# Substitutions in a minibinder against a putative pterin-4-alpha-carbinolamine dehydratase

Let us begin with a tryptophan. It sat on a helix of our target, the putative pterin-4-alpha-carbinolamine dehydratase of Novosphingobium aromaticivorans, in a site that stretched from that helical surface to a neighbouring strand.

Here is the target: MTVARLTDAERDALLAELPEWALREDGLAIVRTFRFADFSQAWGFMNRVALHAEKTDHHPEWFNVYNRVEVTLTTHDADGLSARDADMARAMESFL

And here is the starting binder, 94 residues long: SEEAEERRRRAEAARRLLAFFRGQAEEVARLLGEPEAAEGLLDEYFRRAEAAGDDPDEVEAVVAAARERLEEFMYERFYRRDPNRGFRFRWAGS

Modelled complex:
Amino acid sequence: MTVARLTDAERDALLAELPEWALREDGLAIVRTFRFADFSQAWGFMNRVALHAEKTDHHPEWFNVYNRVEVTLTTHDADGLSARDADMARAMESFL
Amino acid sequence: SEEAEERRRRAEAARRLLAFFRGQAEEVARLLGEPEAAEGLLDEYFRRAEAAGDDPDEVEAVVAAARERLEEFMYERFYRRDPNRGFRFRWAGS
């Protein structure tokens, strides 16, 4: 099943809504680096995200270095950004 | 009912999170060259989660305890000696 890619207007609106996120240079993903006070806080954030990802069956790409979490959101089935990425980005911000 | 179904979904999502933790522990152990370091680490939590059935509050509590155990493992085995080391998580089935 294919997932609908965001239109350019929807993508631009998303980035305006979430100014801490940046469009990747190929236009197919949004990225953000989260920094926390220590590993425990980063770990807690990652776990809240992971539970949400399992509930919604949409998973981020991420890389953790101690207190830092580098996140990339994209939807493979859409070959780019979809509403699933927008919803995940909003959820991540709500866990801060 | 809709509430009962939502509670079952919550419990299942929490169980999948526990599987995510086990995978992370195993990958950390492989990255350290010590695959046996993660053996049995979370076995008791899997047993407790199974015993909790479809009660999401109980399953989520078990997963929270497992989270703390894995945090200790990650800190002591992976980050304490080299906090600049990075870990790229891969989701099950990807």

That tryptophan, target W43, lay against the binder's first and third helices, while a short binder strand paired with the target's strand at N64. All structures and changes in binding here were computed, and none was checked by experiment. Each mutant was made from the best design so far, which I will call the parent.

Mutant 1. With E71H in place, the prediction was that the parent probably remained the better binder. In the binder's third helix, glutamate had rested against target F39, S40 and W43 and hydrogen-bonded to S40. Histidine kept the packing but lost the bond, and binder Y75 and Y79 lost some contacts too. The bond to S40 may have helped seat this helix.

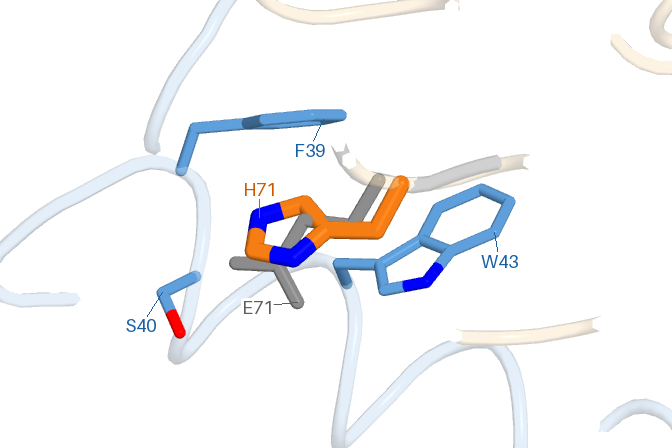
E71H beside target F39, S40 and W43, with the old side chain gray, the new one orange and the target's residues blue. Each close-up shows one of several predicted models, with close polar atoms joined by dashes; the text follows the consensus of the predictions, so the two can differ.

Mutant 2. What R67N did to predicted binding was improve it. Arginine, also in the third helix, had packed against target W43 and N47, with a hydrogen bond from its backbone to W43. Asparagine preserved all this and added side-chain hydrogen bonds to both, suggesting that a shorter residue fitted more comfortably. This mutant became the parent.

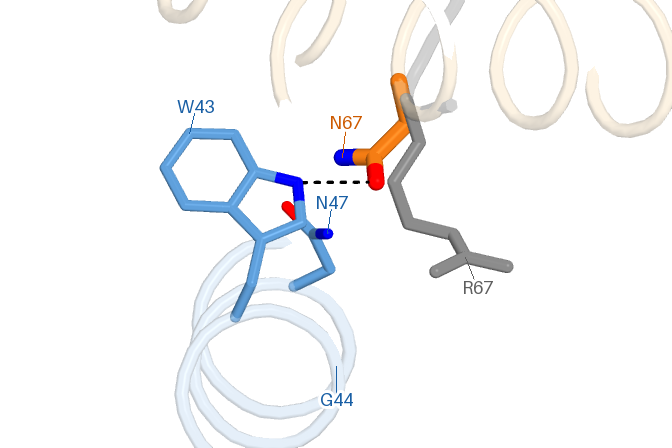
R67N with target W43, G44 and N47.

Mutant 3. Binding after R88M was computed to be weaker. Both side chains lay against target F63 from the binder's strand, so the local contacts offered no explanation. Nearby, binder W91 rearranged its contacts, though that need not have been the cause.

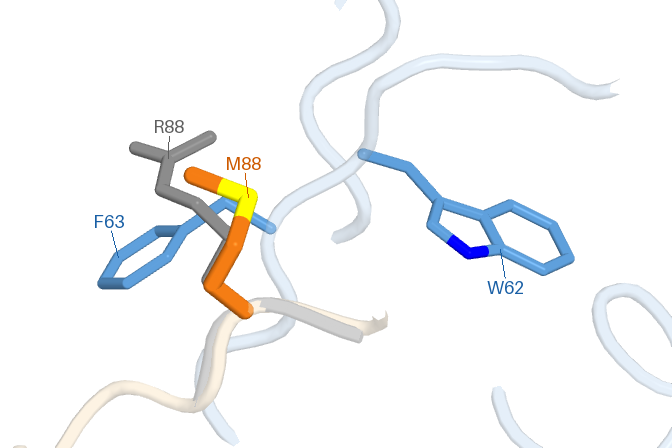
R88M next to target W62 and F63.

Mutant 4. Carrying L17R, the design was predicted to bind far more weakly than the parent. Leucine in the first helix had covered target A50 and L51, whereas the mutant could not be placed reliably on the target. Presumably this nonpolar patch could not accommodate a long, charged side chain.

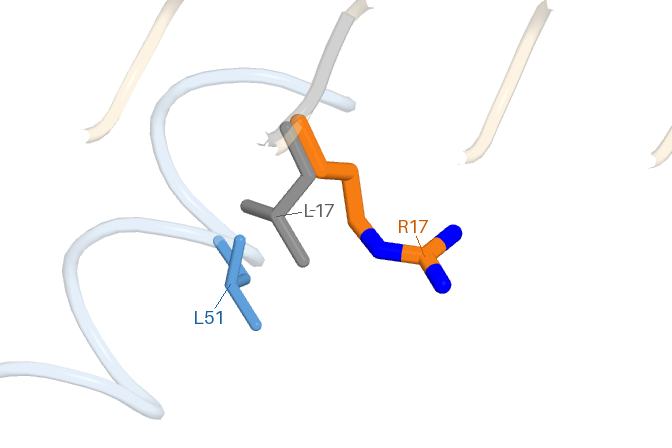
L17R near target L51, with the parent superimposed on the mutant's pose.

Mutant 5. In the presence of W91Y, modelled binding appeared essentially unaffected, and the parent stayed. From a binder loop, tryptophan had spread across target A50, A53, E54, H59, P60 and W62, hydrogen-bonding to the P60 backbone. Tyrosine only packed against H59 and bonded to W62. Notice that a broad footprint did not make the tryptophan indispensable.

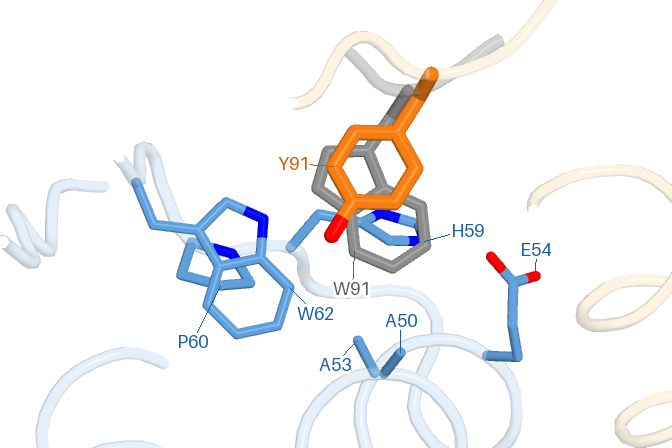
W91Y among target A50, A53, E54, H59, P60 and W62.

Mutant 6. Predicted affinity for the double mutant R85M and F89M went down sharply. Binder loop position 85 only grazed target N64 and V65, before and after. On the binder's strand, M89 met target W43, M46 and W62 as phenylalanine had, and even added a backbone hydrogen bond with W62, although binder Y75 lost touch with target F39. Perhaps an aromatic ring suited those tryptophans better, but neither substitution was tested alone.

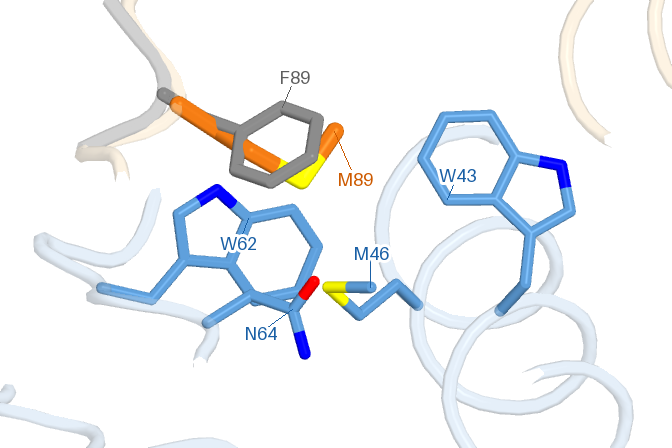
F89M with target W43, M46, W62 and N64.

Mutant 7. Once N67A and F87V went in together, the parent was outperformed in the prediction. Alanine gave up asparagine's packing and side-chain bonds with target W43 and N47, keeping only its backbone bond to W43. Valine maintained the strand's backbone pairing with target N64. Less bulk may have eased the fit, but the contacts did not explain the gain, and I cannot credit either substitution separately. Both were carried forward.

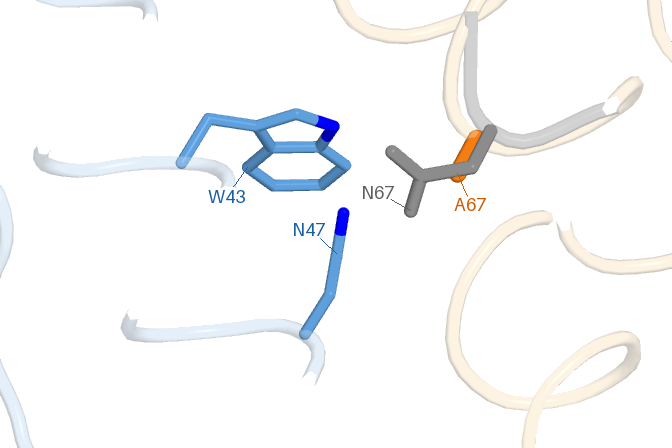
N67A facing target W43 and N47.

Mutant 8. What W91N did to computed binding was essentially nothing, so tryptophan remained. Of its many packing partners, asparagine retained only target H59, while binder A92 picked up target E61. Together with the tyrosine result, this suggested a tolerant loop position.

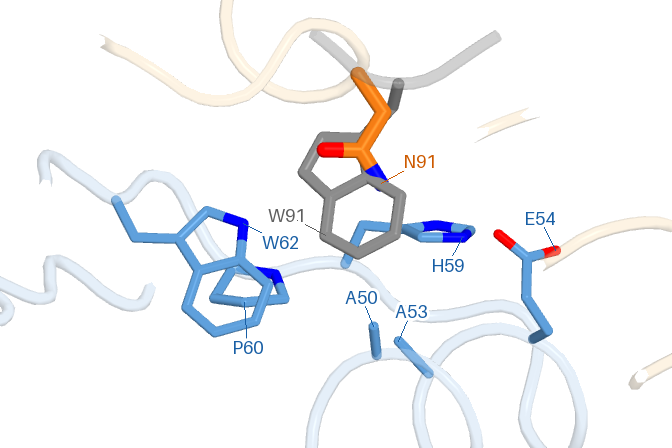
W91N amid target A50, A53, E54, H59, P60 and W62.

Mutant 9. Binding after L17V was predicted to be stronger. Valine still covered target A50 and L51, and now touched E54 as well. It kept the nonpolar character that arginine had removed, and its smaller size may have let the first helix settle more snugly. It passed into the parent.

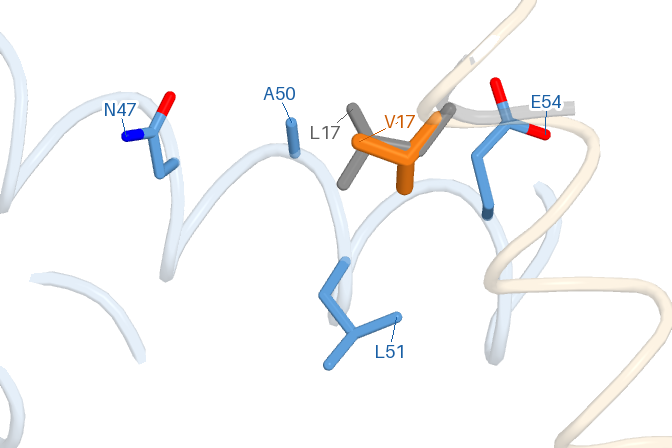
L17V against target N47, A50, L51 and E54.

Mutant 10. Carrying Y79T, the design was expected to be a much weaker binder. Tyrosine had reached from the third helix to target F39, V65 and Y66, hydrogen-bonding to the N64 side chain and the backbones of N64 and Y66. With threonine, no trustworthy model of the complex emerged. Threonine also has a hydroxyl, but it likely lacked both the reach for those bonds and the surface for that packing.

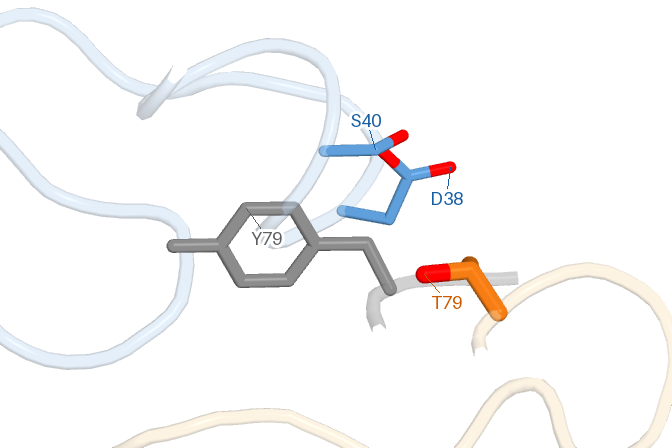
Y79T near target D38 and S40, with the parent overlaid on the mutant's pose.

Mutant 11. In the presence of F20Y, predicted binding appeared unchanged. Either ring, projecting from the first helix, lay against target A50 and W62. Tyrosine added a hydrogen bond to W62, which may only have repaid the cost of taking its hydroxyl out of water. The parent kept phenylalanine.

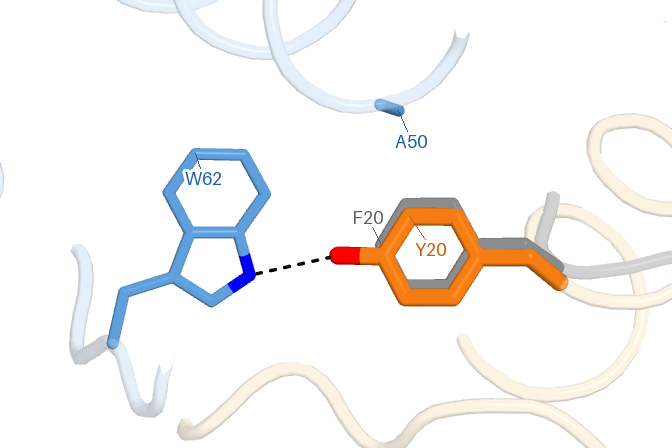
F20Y beside target A50 and W62.

Mutant 12. Predicted affinity for R88Y stayed about the same, and arginine was retained. Tyrosine extended the packing from target F63 to E61 and W62 without evident benefit. Unlike methionine, both arginine and tyrosine have polar tips, which this strand position may have preferred.

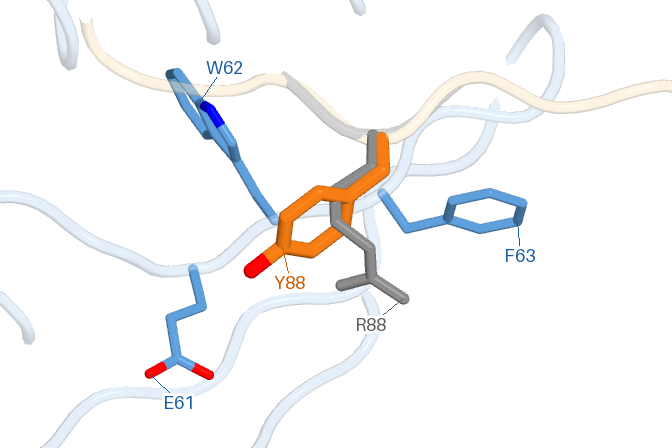
R88Y along target E61, W62 and F63.

Mutant 13. When F21K went ahead, the mutant was computed to outperform the parent, and replaced it. Phenylalanine in the first helix had leaned on target W43 and N47, whereas lysine hydrogen-bonded to N47. Binder Q24 now reached target W43, and binder E60 formed a salt bridge with target K55, while binder F89 lost some packing. That bridge had also appeared in the two preceding mutants, so it was unlikely to explain the gain alone.

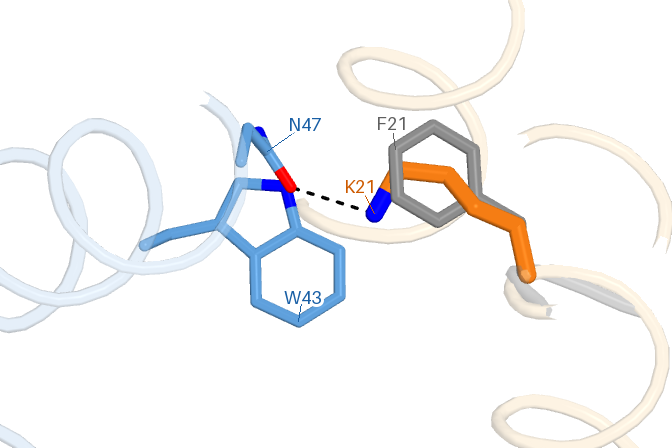
F21K next to target W43 and N47.

Mutant 14. What K21Q did to modelled binding was reduce it. Glutamine also hydrogen-bonded to target N47, so that bond was apparently not the whole of lysine's advantage. Elsewhere, binder Y75 came away from target F39, and binder F89 from target W43 and M46. Lysine's length or charge may have supported a better overall fit.

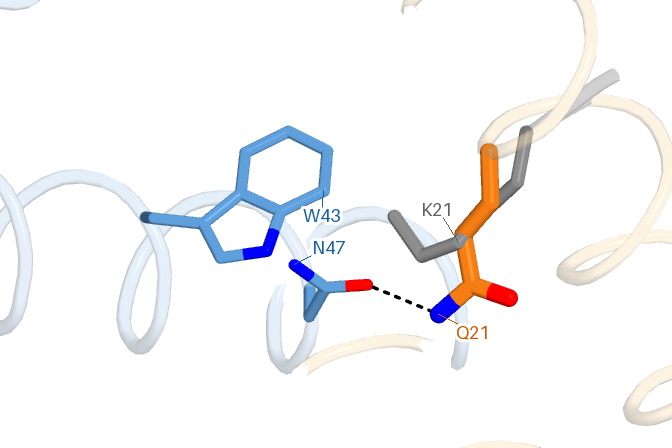
K21Q with target W43 and N47.

Mutant 15. Binding after A14M was predicted to be much the same. Alanine in the first helix had scarcely reached target L51, and methionine packed against it, while binder F89 lost contact with target W43. Extra nonpolar surface here seemed to bring no net benefit, and alanine stayed.

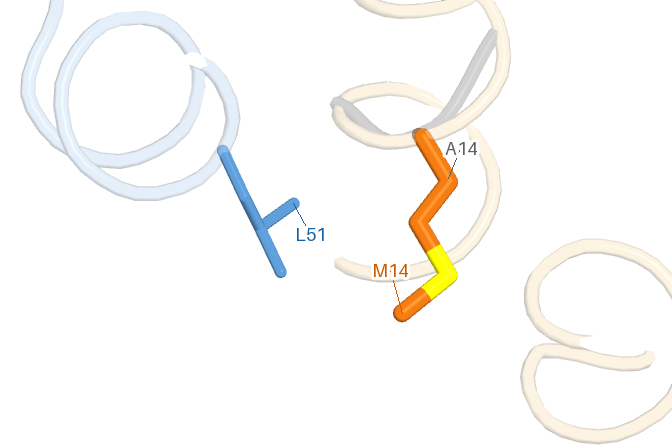
A14M beside target L51.

Mutant 16. Carrying A67M, the design was computed to bind more weakly than the parent. Methionine kept the backbone bond to target W43 and added packing against N47 and L51, but binder Q24 lost its contact with target W43, and binder E60 its salt bridge. As with the original arginine, a long side chain may have crowded this spot.

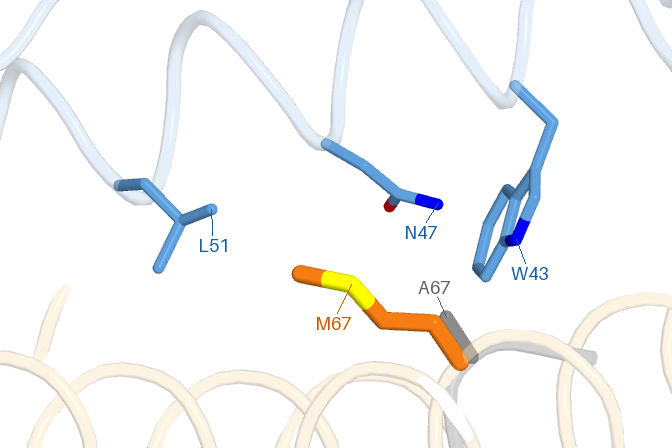
A67M among target W43, N47 and L51.

Mutant 17. In the presence of E71Q, predicted binding appeared unaffected, leaving the parent in place. Glutamine reproduced glutamate's packing against target F39, S40 and W43, along with the hydrogen bond to S40. Recall that histidine had lost this bond, which suggested that it mattered more than the negative charge.

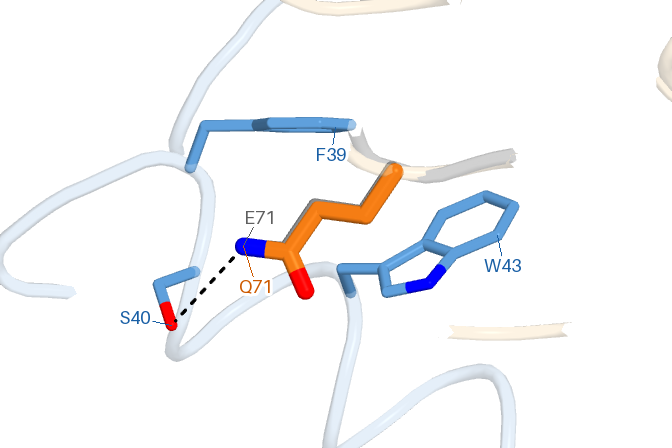
E71Q against target F39, S40 and W43.

The best design overall was therefore mutant 13. It differed from the start by L17V, F21K, R67A and F87V, and was predicted to bind far more strongly.

Here is its sequence: SEEAEERRRRAEAARRVLAFKRGQAEEVARLLGEPEAAEGLLDEYFRRAEAAGDDPDEVEAVVAAAAERLEEFMYERFYRRDPNRGVRFRWAGS

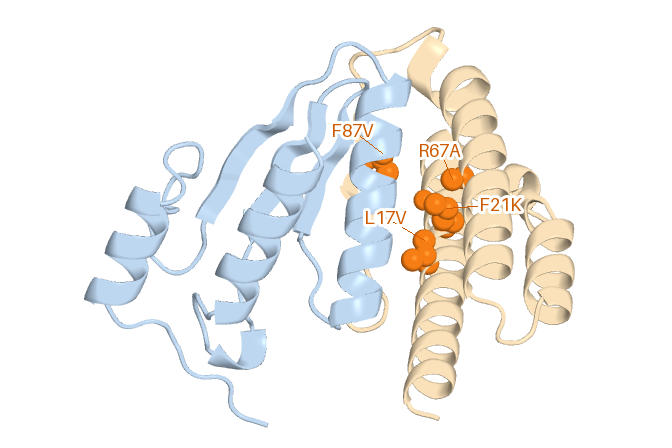
The whole final complex, with the target pale blue, the binder pale orange and the side chains that differ from the start as orange spheres.

So what did this target want from a binder? Along the target's helical surface, the predictions favored a compact nonpolar residue at binder position 17 against target A50 and L51, lysine at binder position 21 beside target N47, and a small residue at binder position 67 next to target W43. At binder position 71, they favored glutamate or glutamine, either able to bond to target S40.

Toward the target's strand, they favored tyrosine at binder position 79, combining packing with hydrogen bonds around target N64 and Y66. The best design also kept backbone pairing at its position 87 and a phenylalanine at 89, although the evidence for that ring came from a double mutant. Arginine or tyrosine served at binder position 88, and binder positions 14, 20 and 91 tolerated the alternatives tried.

In the binder, the predictions argued against arginine at 17, long side chains at 67, a short one at 79, glutamine at 21, methionine at 88 and probably histidine at 71. They also cautioned against adding contacts for their own sake, since extra packing or another hydrogen bond often left predicted binding no better.